User: The target is a TfoX N-terminal domain-containing protein, and the binder is an antibody Fv. Where do they meet?

Target: MYKIVRNNEFVEYIKDILAPFGQITTRAMFGGYGIYKDRVIIGIIAESELYFKADSFTAKYFKSFGSQPFTYNSKNKLVTISYWKVLPEILDQQEELGKWVSMAFNVSINSKKVPHALNH

Starting design: VH: QVQLVQSGAEVKKPGASVKVSCKASGYTFTYYAINWVRQATGQGLEWMGWMHPKGGSTGYAQKFQGRVTMTRNTSISTAYMELSSLRSEDTAVYYCARPLNRISLFDVFALTVWGQGTTVTVSS VL: QSVLTQPPSVSAAPGQKVTISCSGSSSVKIGHAFYWYQQLPGTAPKLLIYSDSKRPSGIPDRFSGSKSGTSATLGITGLQTGDEADYYCGTTVLGDDLSLVFGGGTKLTVL

Co-folded model of the target and the binder:
Amino acid sequence: MYKIVRNNEFVEYIKDILAPFGQITTRAMFGGYGIYKDRVIIGIIAESELYFKADSFTAKYFKSFGSQPFTYNSKNKLVTISYWKVLPEILDQQEELGKWVSMAFNVSINSKKVPHALNH
Amino acid sequence: QVQLVQSGAEVKKPGASVKVSCKASGYTFTYYAINWVRQATGQGLEWMGWMHPKGGSTGYAQKFQGRVTMTRNTSISTAYMELSSLRSEDTAVYYCARPLNRISLFDVFALTVWGQGTTVTVSS
Amino acid sequence: QSVLTQPPSVSAAPGQKVTISCSGSSSVKIGHAFYWYQQLPGTAPKLLIYSDSKRPSGIPDRFSGSKSGTSATLGITGLQTGDEADYYCGTTVLGDDLSLVFGGGTKLTVL
Repeated sequence: MYKIVRNNEFVEYIKDILAPFGQITTRAMFGGYGIYKDRVIIGIIAESELYFKADSFTAKYFKSFGSQPFTYNSKNKLVTISYWKVLPEILDQQEELGKWVSMAFNVSINSKKVPHALNH
Repeated sequence: QVQLVQSGAEVKKPGASVKVSCKASGYTFTYYAINWVRQATGQGLEWMGWMHPKGGSTGYAQKFQGRVTMTRNTSISTAYMELSSLRSEDTAVYYCARPLNRISLFDVFALTVWGQGTTVTVSS
Repeated sequence: QSVLTQPPSVSAAPGQKVTISCSGSSSVKIGHAFYWYQQLPGTAPKLLIYSDSKRPSGIPDRFSGSKSGTSATLGITGLQTGDEADYYCGTTVLGDDLSLVFGGGTKLTVL
């Protein structure tokens, strides 16, 4: 009960600050939450940290700001997934946060697309 | 006052290495990447790479891959750029620089704070 | 092959307006910001424009920036003799890592 209230407070805080950018929903998962904009996954919450979905191109931006990807132990091996920590300072700046949300959203939307080289 | 102060001029022979330091003050050193930019006499600006003091991650220009190493010592708020296998064309002024914002997604290279420059001369 | 191309020099009289072009090659991605730097003789570069058209604190509004596709333009009005300097455009290039590239620079002479 007490742990559920604490987790709910951070999740509700994230939903509140992301609300200007679309229909924000969450889905509980083992050890955390998935974060969705307009039914498209854009991030996760794990260990009271927010992580945004990235691809090989957008991960370079996170890296340049000193962020790192989410990692966890699985059978004594570190597993890294393509969700990168959102620096807390970003959460305080709505204009910047919107850019990061859009980037994560586009990564998810574009994951089904084949790169097009028409203009080679 | 936010400030980057670099080590003094260096004279080196071809094949040697040089390590330039960049001491930060007036801000939290681990919050911002440090960029390195050089300029040969009468030439344009050439970006060499960035190093982020939190964790020490780096991104180098391909031209310098294998010759450049960018590091830091967070306890003294100092960044370093080491260039090995020096040649005469490495004679330049070397600058460190810090961006305006720590979190601006599309302005990662808005470099507002610059060191005074370090002249490295490789004897010809 | 240069990623960013600038004219080598421009000149204009005090009080006049000048523009400096920066033409991106096909490798310049739309959506990456352009930067402009001023370098007075014997000094470190100084940021004039970021995010295509924004000025850092302390940069007067007679300096302006704009972007069209993969090209950028620096405008300077009310030219002063103290504006005589080298001007560099820059942009982000996405290679093995996030990288900055500079144009070759433009020398402004105020006659």

Model: The site is mostly helical, with aromatic F57, Y61, F65 and W100 among charged K60, K63, E89, E96 and K99. All structures and binding effects here come from computation, not measurement. Numbering is sequential along each chain; binder residues are marked VH or VL, and unmarked residues are the target's.

User: What happens with VH S57T, VH T58I and VH I103R?

Model: VH S57 and the VH T58 backbone contact K63, while VH I103 lies against E89, I90, Q93 and E96, with a backbone hydrogen bond to W100. This design is predicted to bind much more weakly than the start. No reliable pose emerges, leaving the cause unclear.

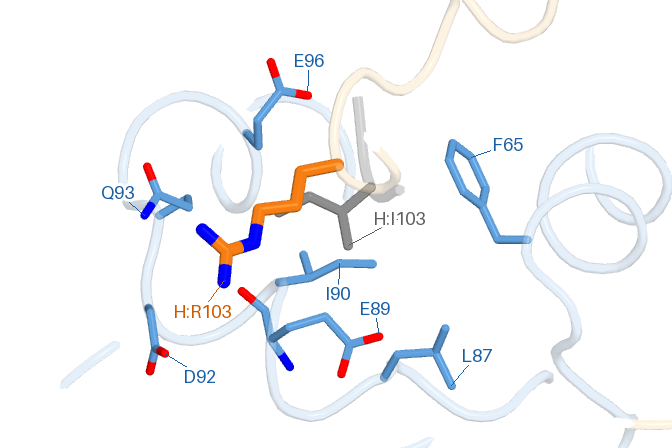
VH I103R near E89, I90, Q93 and E96, with the old side chain gray, the new one orange and target residues blue. The close-ups each come from a single predicted structure, whose polar contacts are dashed; the discussion ignores those that don't recur across predictions.

User: What about VH S104P, VL K29I and VL L100W?

Model: VH S104 grazes F65 and E96, VL K29 grazes F57, and VL L100 has no lasting target contact. Predicted affinity decreases sharply, and the binder cannot be placed with confidence. The bulky tryptophan might disturb the antibody's own packing, but no mutation is isolated.

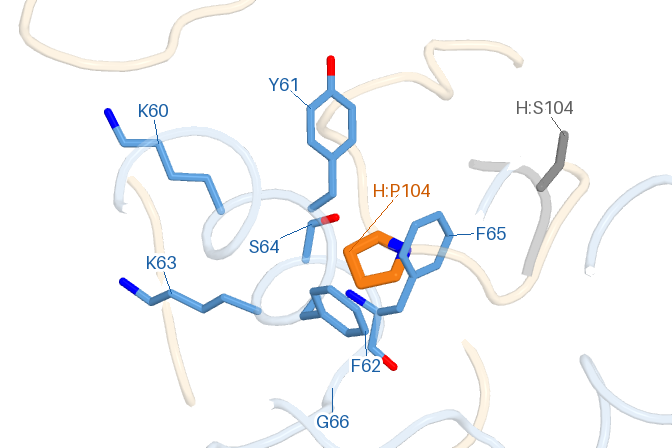
VH S104P, laid onto the earlier pose, near Y61 and F65.

User: And VH N101G, VH F106E and VH V108P?

Model: VH N101 makes no steady contact, VH F106 rests on Y61, and VH V108 on F65. Binding is predicted to be far weaker. There is no dependable pose, though a charge and a proline plausibly suit this aromatic patch poorly.

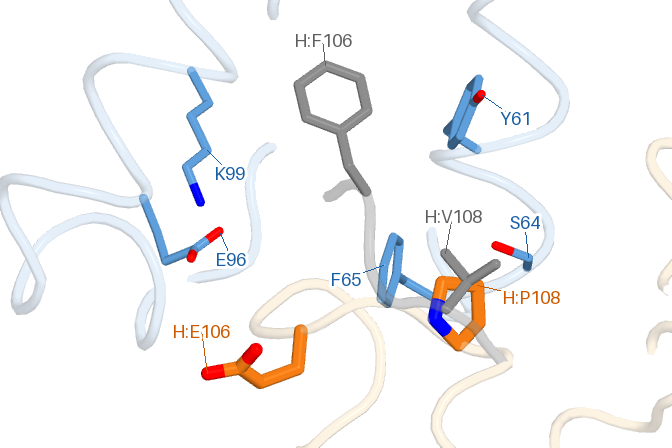
VH F106E and VH V108P, laid onto the earlier pose, near Y61 and F65.

User: How do VH W50L, VH S104V and VH L105I fare?

Model: VH W50 covers K63 and S64, VH S104 brushes F65 and E96, and VH L105 nestles among Y61, K99, W100 and M103. Predicted affinity decreases steeply, so the start remains the current lead. The pose is uncertain, but reshaping two packing side chains may spoil the fit.

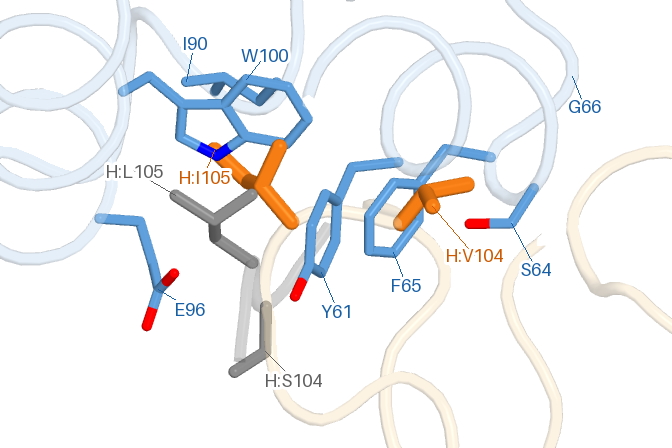
VH L105I and VH S104V, laid onto the earlier pose, near Y61, F65 and W100.

User: What do VH Y31R, VH G55T and VL G31I do?

Model: None of the old residues touches the target steadily. The design is predicted to bind more tightly and becomes the current lead. VH T55 in CDR-H2 now meets loop residues G66 and Q68, VH R31 just reaches E89, and VL I31 makes no steady contact. Added packing where glycine had no side chain may help, even though VH K54 now sits near the like-charged K85.

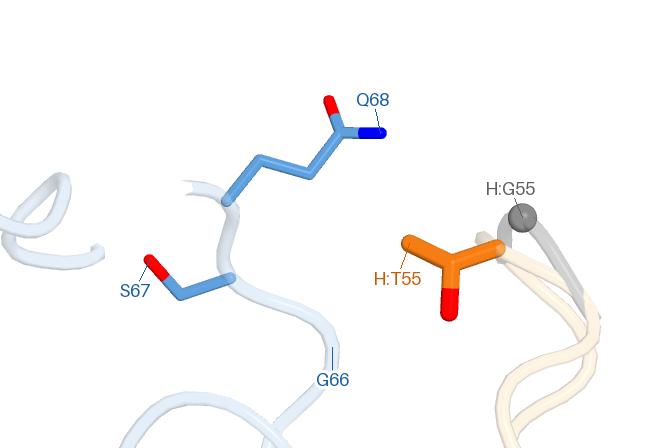
VH G55T beside G66, S67 and Q68.

User: On that lead, what about VH L105F and VL A33S?

Model: VH L105 sits among Y61, K99, W100 and M103; VL A33 has no steady partner. Much weaker binding is predicted. VH F105 keeps these contacts except K99, and VL S33 adds none. The ring may fit less well than leucine, though the serine could contribute.

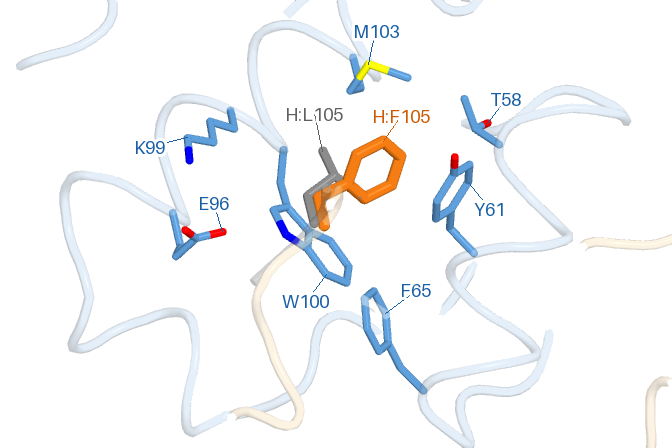
VH L105F among Y61, K99, W100 and M103.

User: And VH T58Q, VH S104L and VH L105S?

Model: VH T58 has a backbone hydrogen bond to K63, VH S104 skims F65 and E96, and VH L105 occupies the patch around W100. Predicted affinity decreases greatly. No trustworthy pose results, but serine is probably too small and polar to replace that leucine.

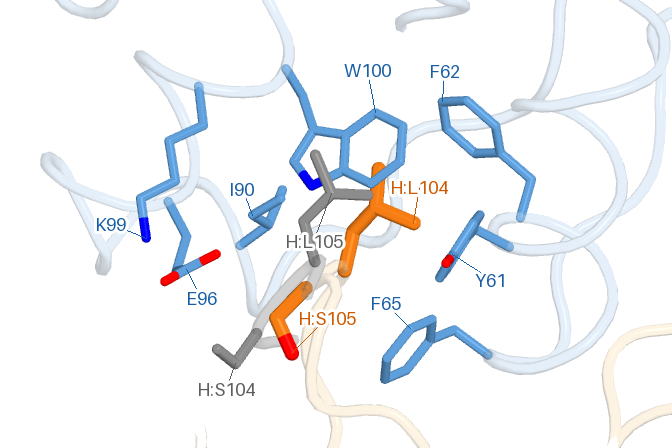
VH L105S and VH S104L near Y61, F65 and W100.

User: What follows from VH F106S and VL H32L?

Model: In the current lead, VH F106 lies against K99 and H120, while VL H32 hydrogen-bonds to Y61 and touches L118. The pair is predicted to bind far more weakly. VH S106 only grazes K99, VL L32 meets Y61 without a hydrogen bond, and VH T58 loses its bond to K63. Lost aromatic packing and lost polar bonds probably both matter.

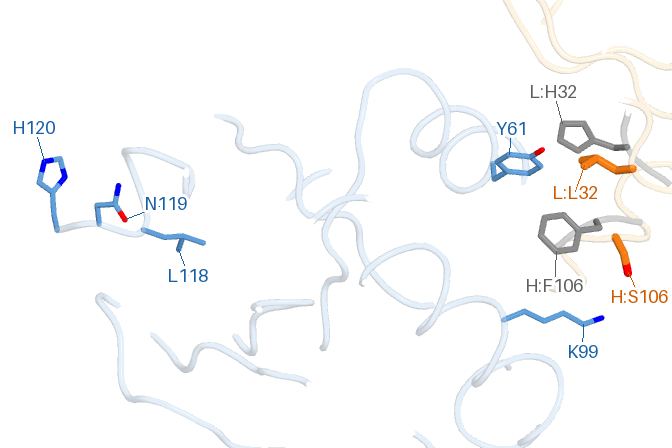
VH F106S and VL H32L near Y61, K99, L118 and H120.

User: How about VH T58E, VL H32V and VL D97W?

Model: VH T58 and VL D97 hold K63 through a backbone hydrogen bond and a salt bridge, respectively, and VL H32 bonds to Y61. A large decrease in affinity is predicted. All those links vanish, and VL W97 merely brushes K60. VH I103 trades Q93 for L87 and W100, apparently too little to offset the missing polar contacts.

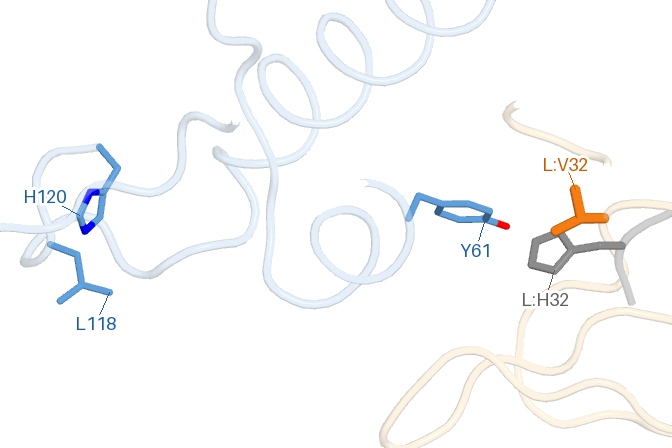
VL H32V near Y61, L118 and H120.

User: What about VH S57D and VH R102K?

Model: VH S57 touches K63, and VH R102 forms a salt bridge with E89. Predicted affinity is about unchanged, so the current lead stays. VH D57 still touches K63, while VH K102 gives up the bridge and grazes Q93. New packing, of VH R31 on E89 and VH I103 on F65, may balance losses that include backbone bonds to K60 and K63.

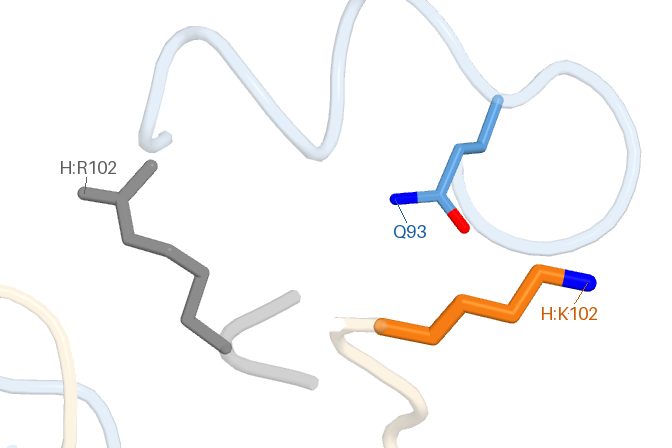
VH R102K near Q93, with the old binder laid onto the new pose.

User: And VH T55Q, VH S104H and VH F106V?

Model: VH T55 rests on G66 and Q68, VH S104 skims F65 and E96, and VH F106 contacts K99 and H120. This design is predicted to bind much more weakly. VH Q55 and VH H104 gain hydrogen bonds to Q68 and Q93, respectively, but VH V106 scarcely reaches K99. Losing the ring may cost more than those bonds return.

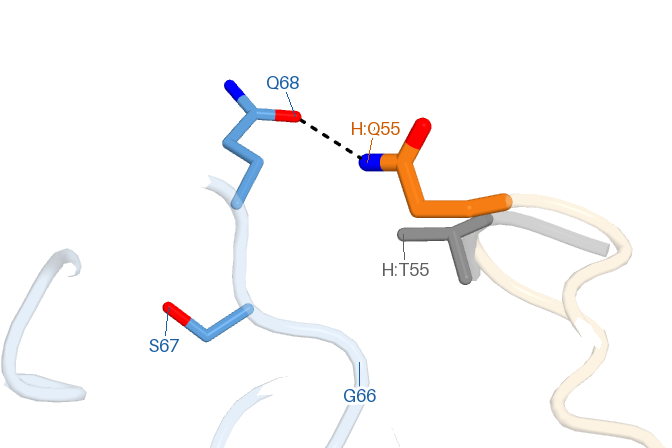
VH T55Q beside G66, S67 and Q68.

User: What comes of VH R31H, VH I103K and VL A33S?

Model: VH R31 grazes E89, VH I103 contacts E89, I90, Q93, E96 and W100, and VL A33 has no steady partner. Predicted affinity decreases. VH K103 retains only E89 and Q93, and the other new residues make no lasting contact. Despite its acidic neighbours, VH position 103 seems to prefer a hydrophobic side chain.

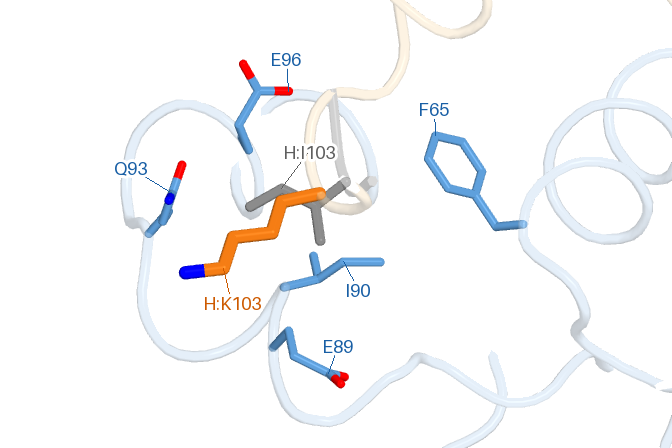
VH I103K near E89, I90, Q93 and E96.

User: How do VH T55S, VH R102K and VH F106Y fare?

Model: VH T55 touches G66 and Q68, VH R102 pairs with E89, and VH F106 meets K99 and H120. Tighter binding is predicted, making this the current lead. VH S55 keeps its partners, VH K102 brushes Q93 and E95, and VH Y106 spans Y61 and K99. VH R31 settles on E89, VH I103 gains F65, and VH K54 is no longer close to K85. Tyrosine is a plausible contributor, since VH R102K also appeared in a neutral design, but it is not isolated.

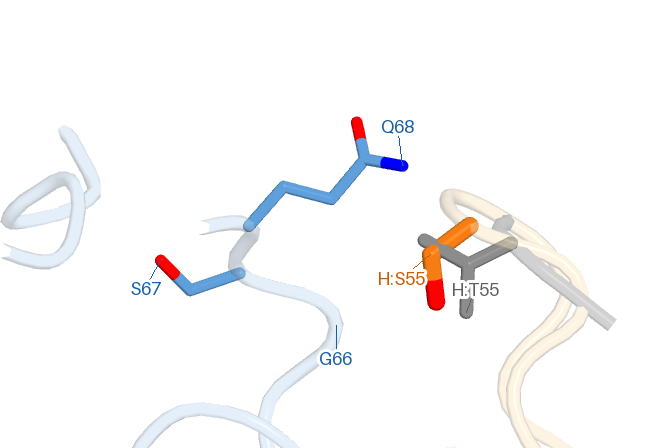
VH T55S beside G66, S67 and Q68.

User: From there, what about VH S55T and VH S104P?

Model: VH S55 lies against G66 and Q68, and VH S104 lightly touches F65 and E96. Predicted affinity increases, and this becomes the current lead. The contacts stay the same, so they do not explain it. Proline may stiffen CDR-H3 usefully; its earlier poor showing could reflect the accompanying VL mutations or the different background.

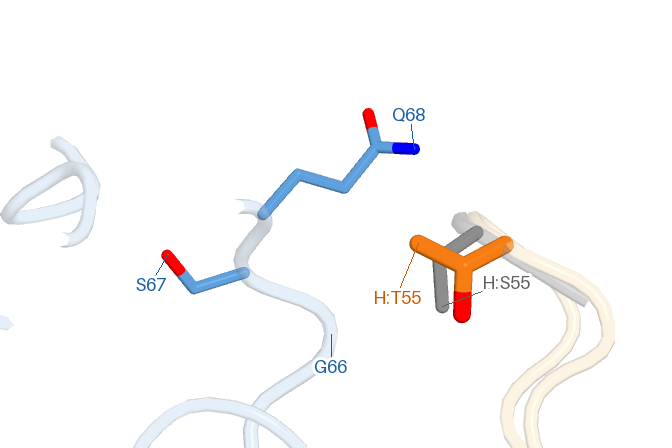
VH S55T beside G66, S67 and Q68.

User: And VH K102R with VH Y106S?

Model: VH K102 now rests on Q93, and VH Y106 on Y61 and K99. The design is predicted to bind far more weakly. VH R102 regains the E89 salt bridge, but VH S106 has no steady contact, suggesting that the ring matters more than the bridge.

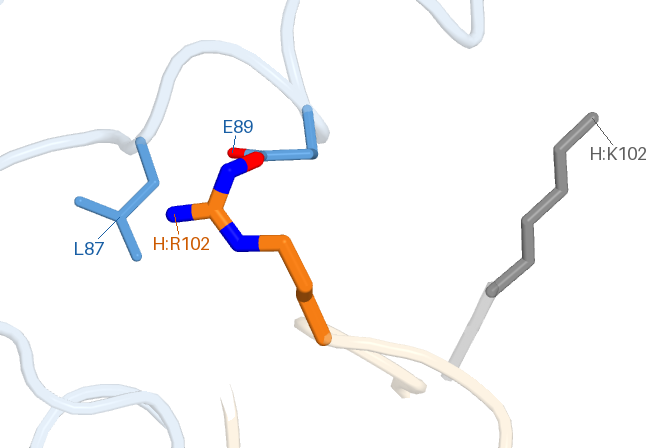
VH K102R near L87 and E89, with the old binder laid onto the new pose.

User: Which design is best overall?

Model: The current lead, which is predicted to bind much more tightly than the start. It carries VH Y31R, VH G55T, VH R102K, VH S104P, VH F106Y and VL G31I.

Its sequence: VH: QVQLVQSGAEVKKPGASVKVSCKASGYTFTRYAINWVRQATGQGLEWMGWMHPKTGSTGYAQKFQGRVTMTRNTSISTAYMELSSLRSEDTAVYYCARPLNKIPLYDVFALTVWGQGTTVTVSS VL: QSVLTQPPSVSAAPGQKVTISCSGSSSVKIIHAFYWYQQLPGTAPKLLIYSDSKRPSGIPDRFSGSKSGTSATLGITGLQTGDEADYYCGTTVLGDDLSLVFGGGTKLTVL

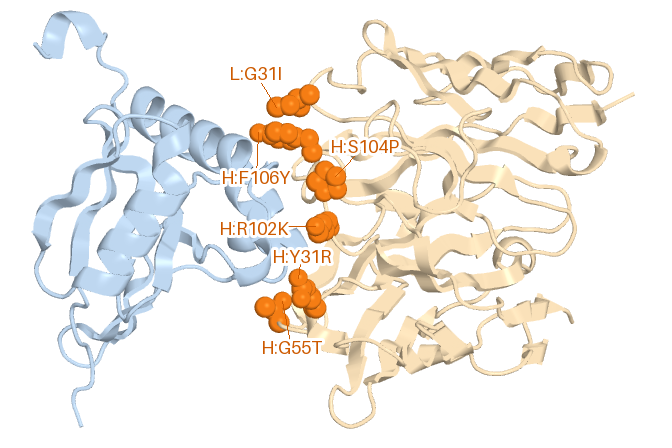
The whole final complex, with the target pale blue, the binder pale orange and side chains that differ from the start as orange spheres.

User: What does this target want from a binder?

Model: The predictions favor hydrophobic packing from CDR-H3: leucine at VH 105 among Y61, W100 and M103, an aromatic ring at VH 106 against Y61 and K99, and VH I103 and VH V108 on F65. Around these they favor polar anchors, with VL H32 bonded to Y61, VH H52 to the F65 backbone, and VL D97 and the VH T58 backbone to K63, which VH W50 also covers. A small threonine or serine at VH 55 suits the G66 and Q68 loop, proline can fit at VH 104, and the E89 salt bridge appears dispensable.

Because the mutations came in groups, these preferences are inferences. The predictions argue against removing the ring at VH 106, reshaping VH L105, putting a positive charge at VH 103, or replacing VL H32 and VL D97 with hydrophobic residues.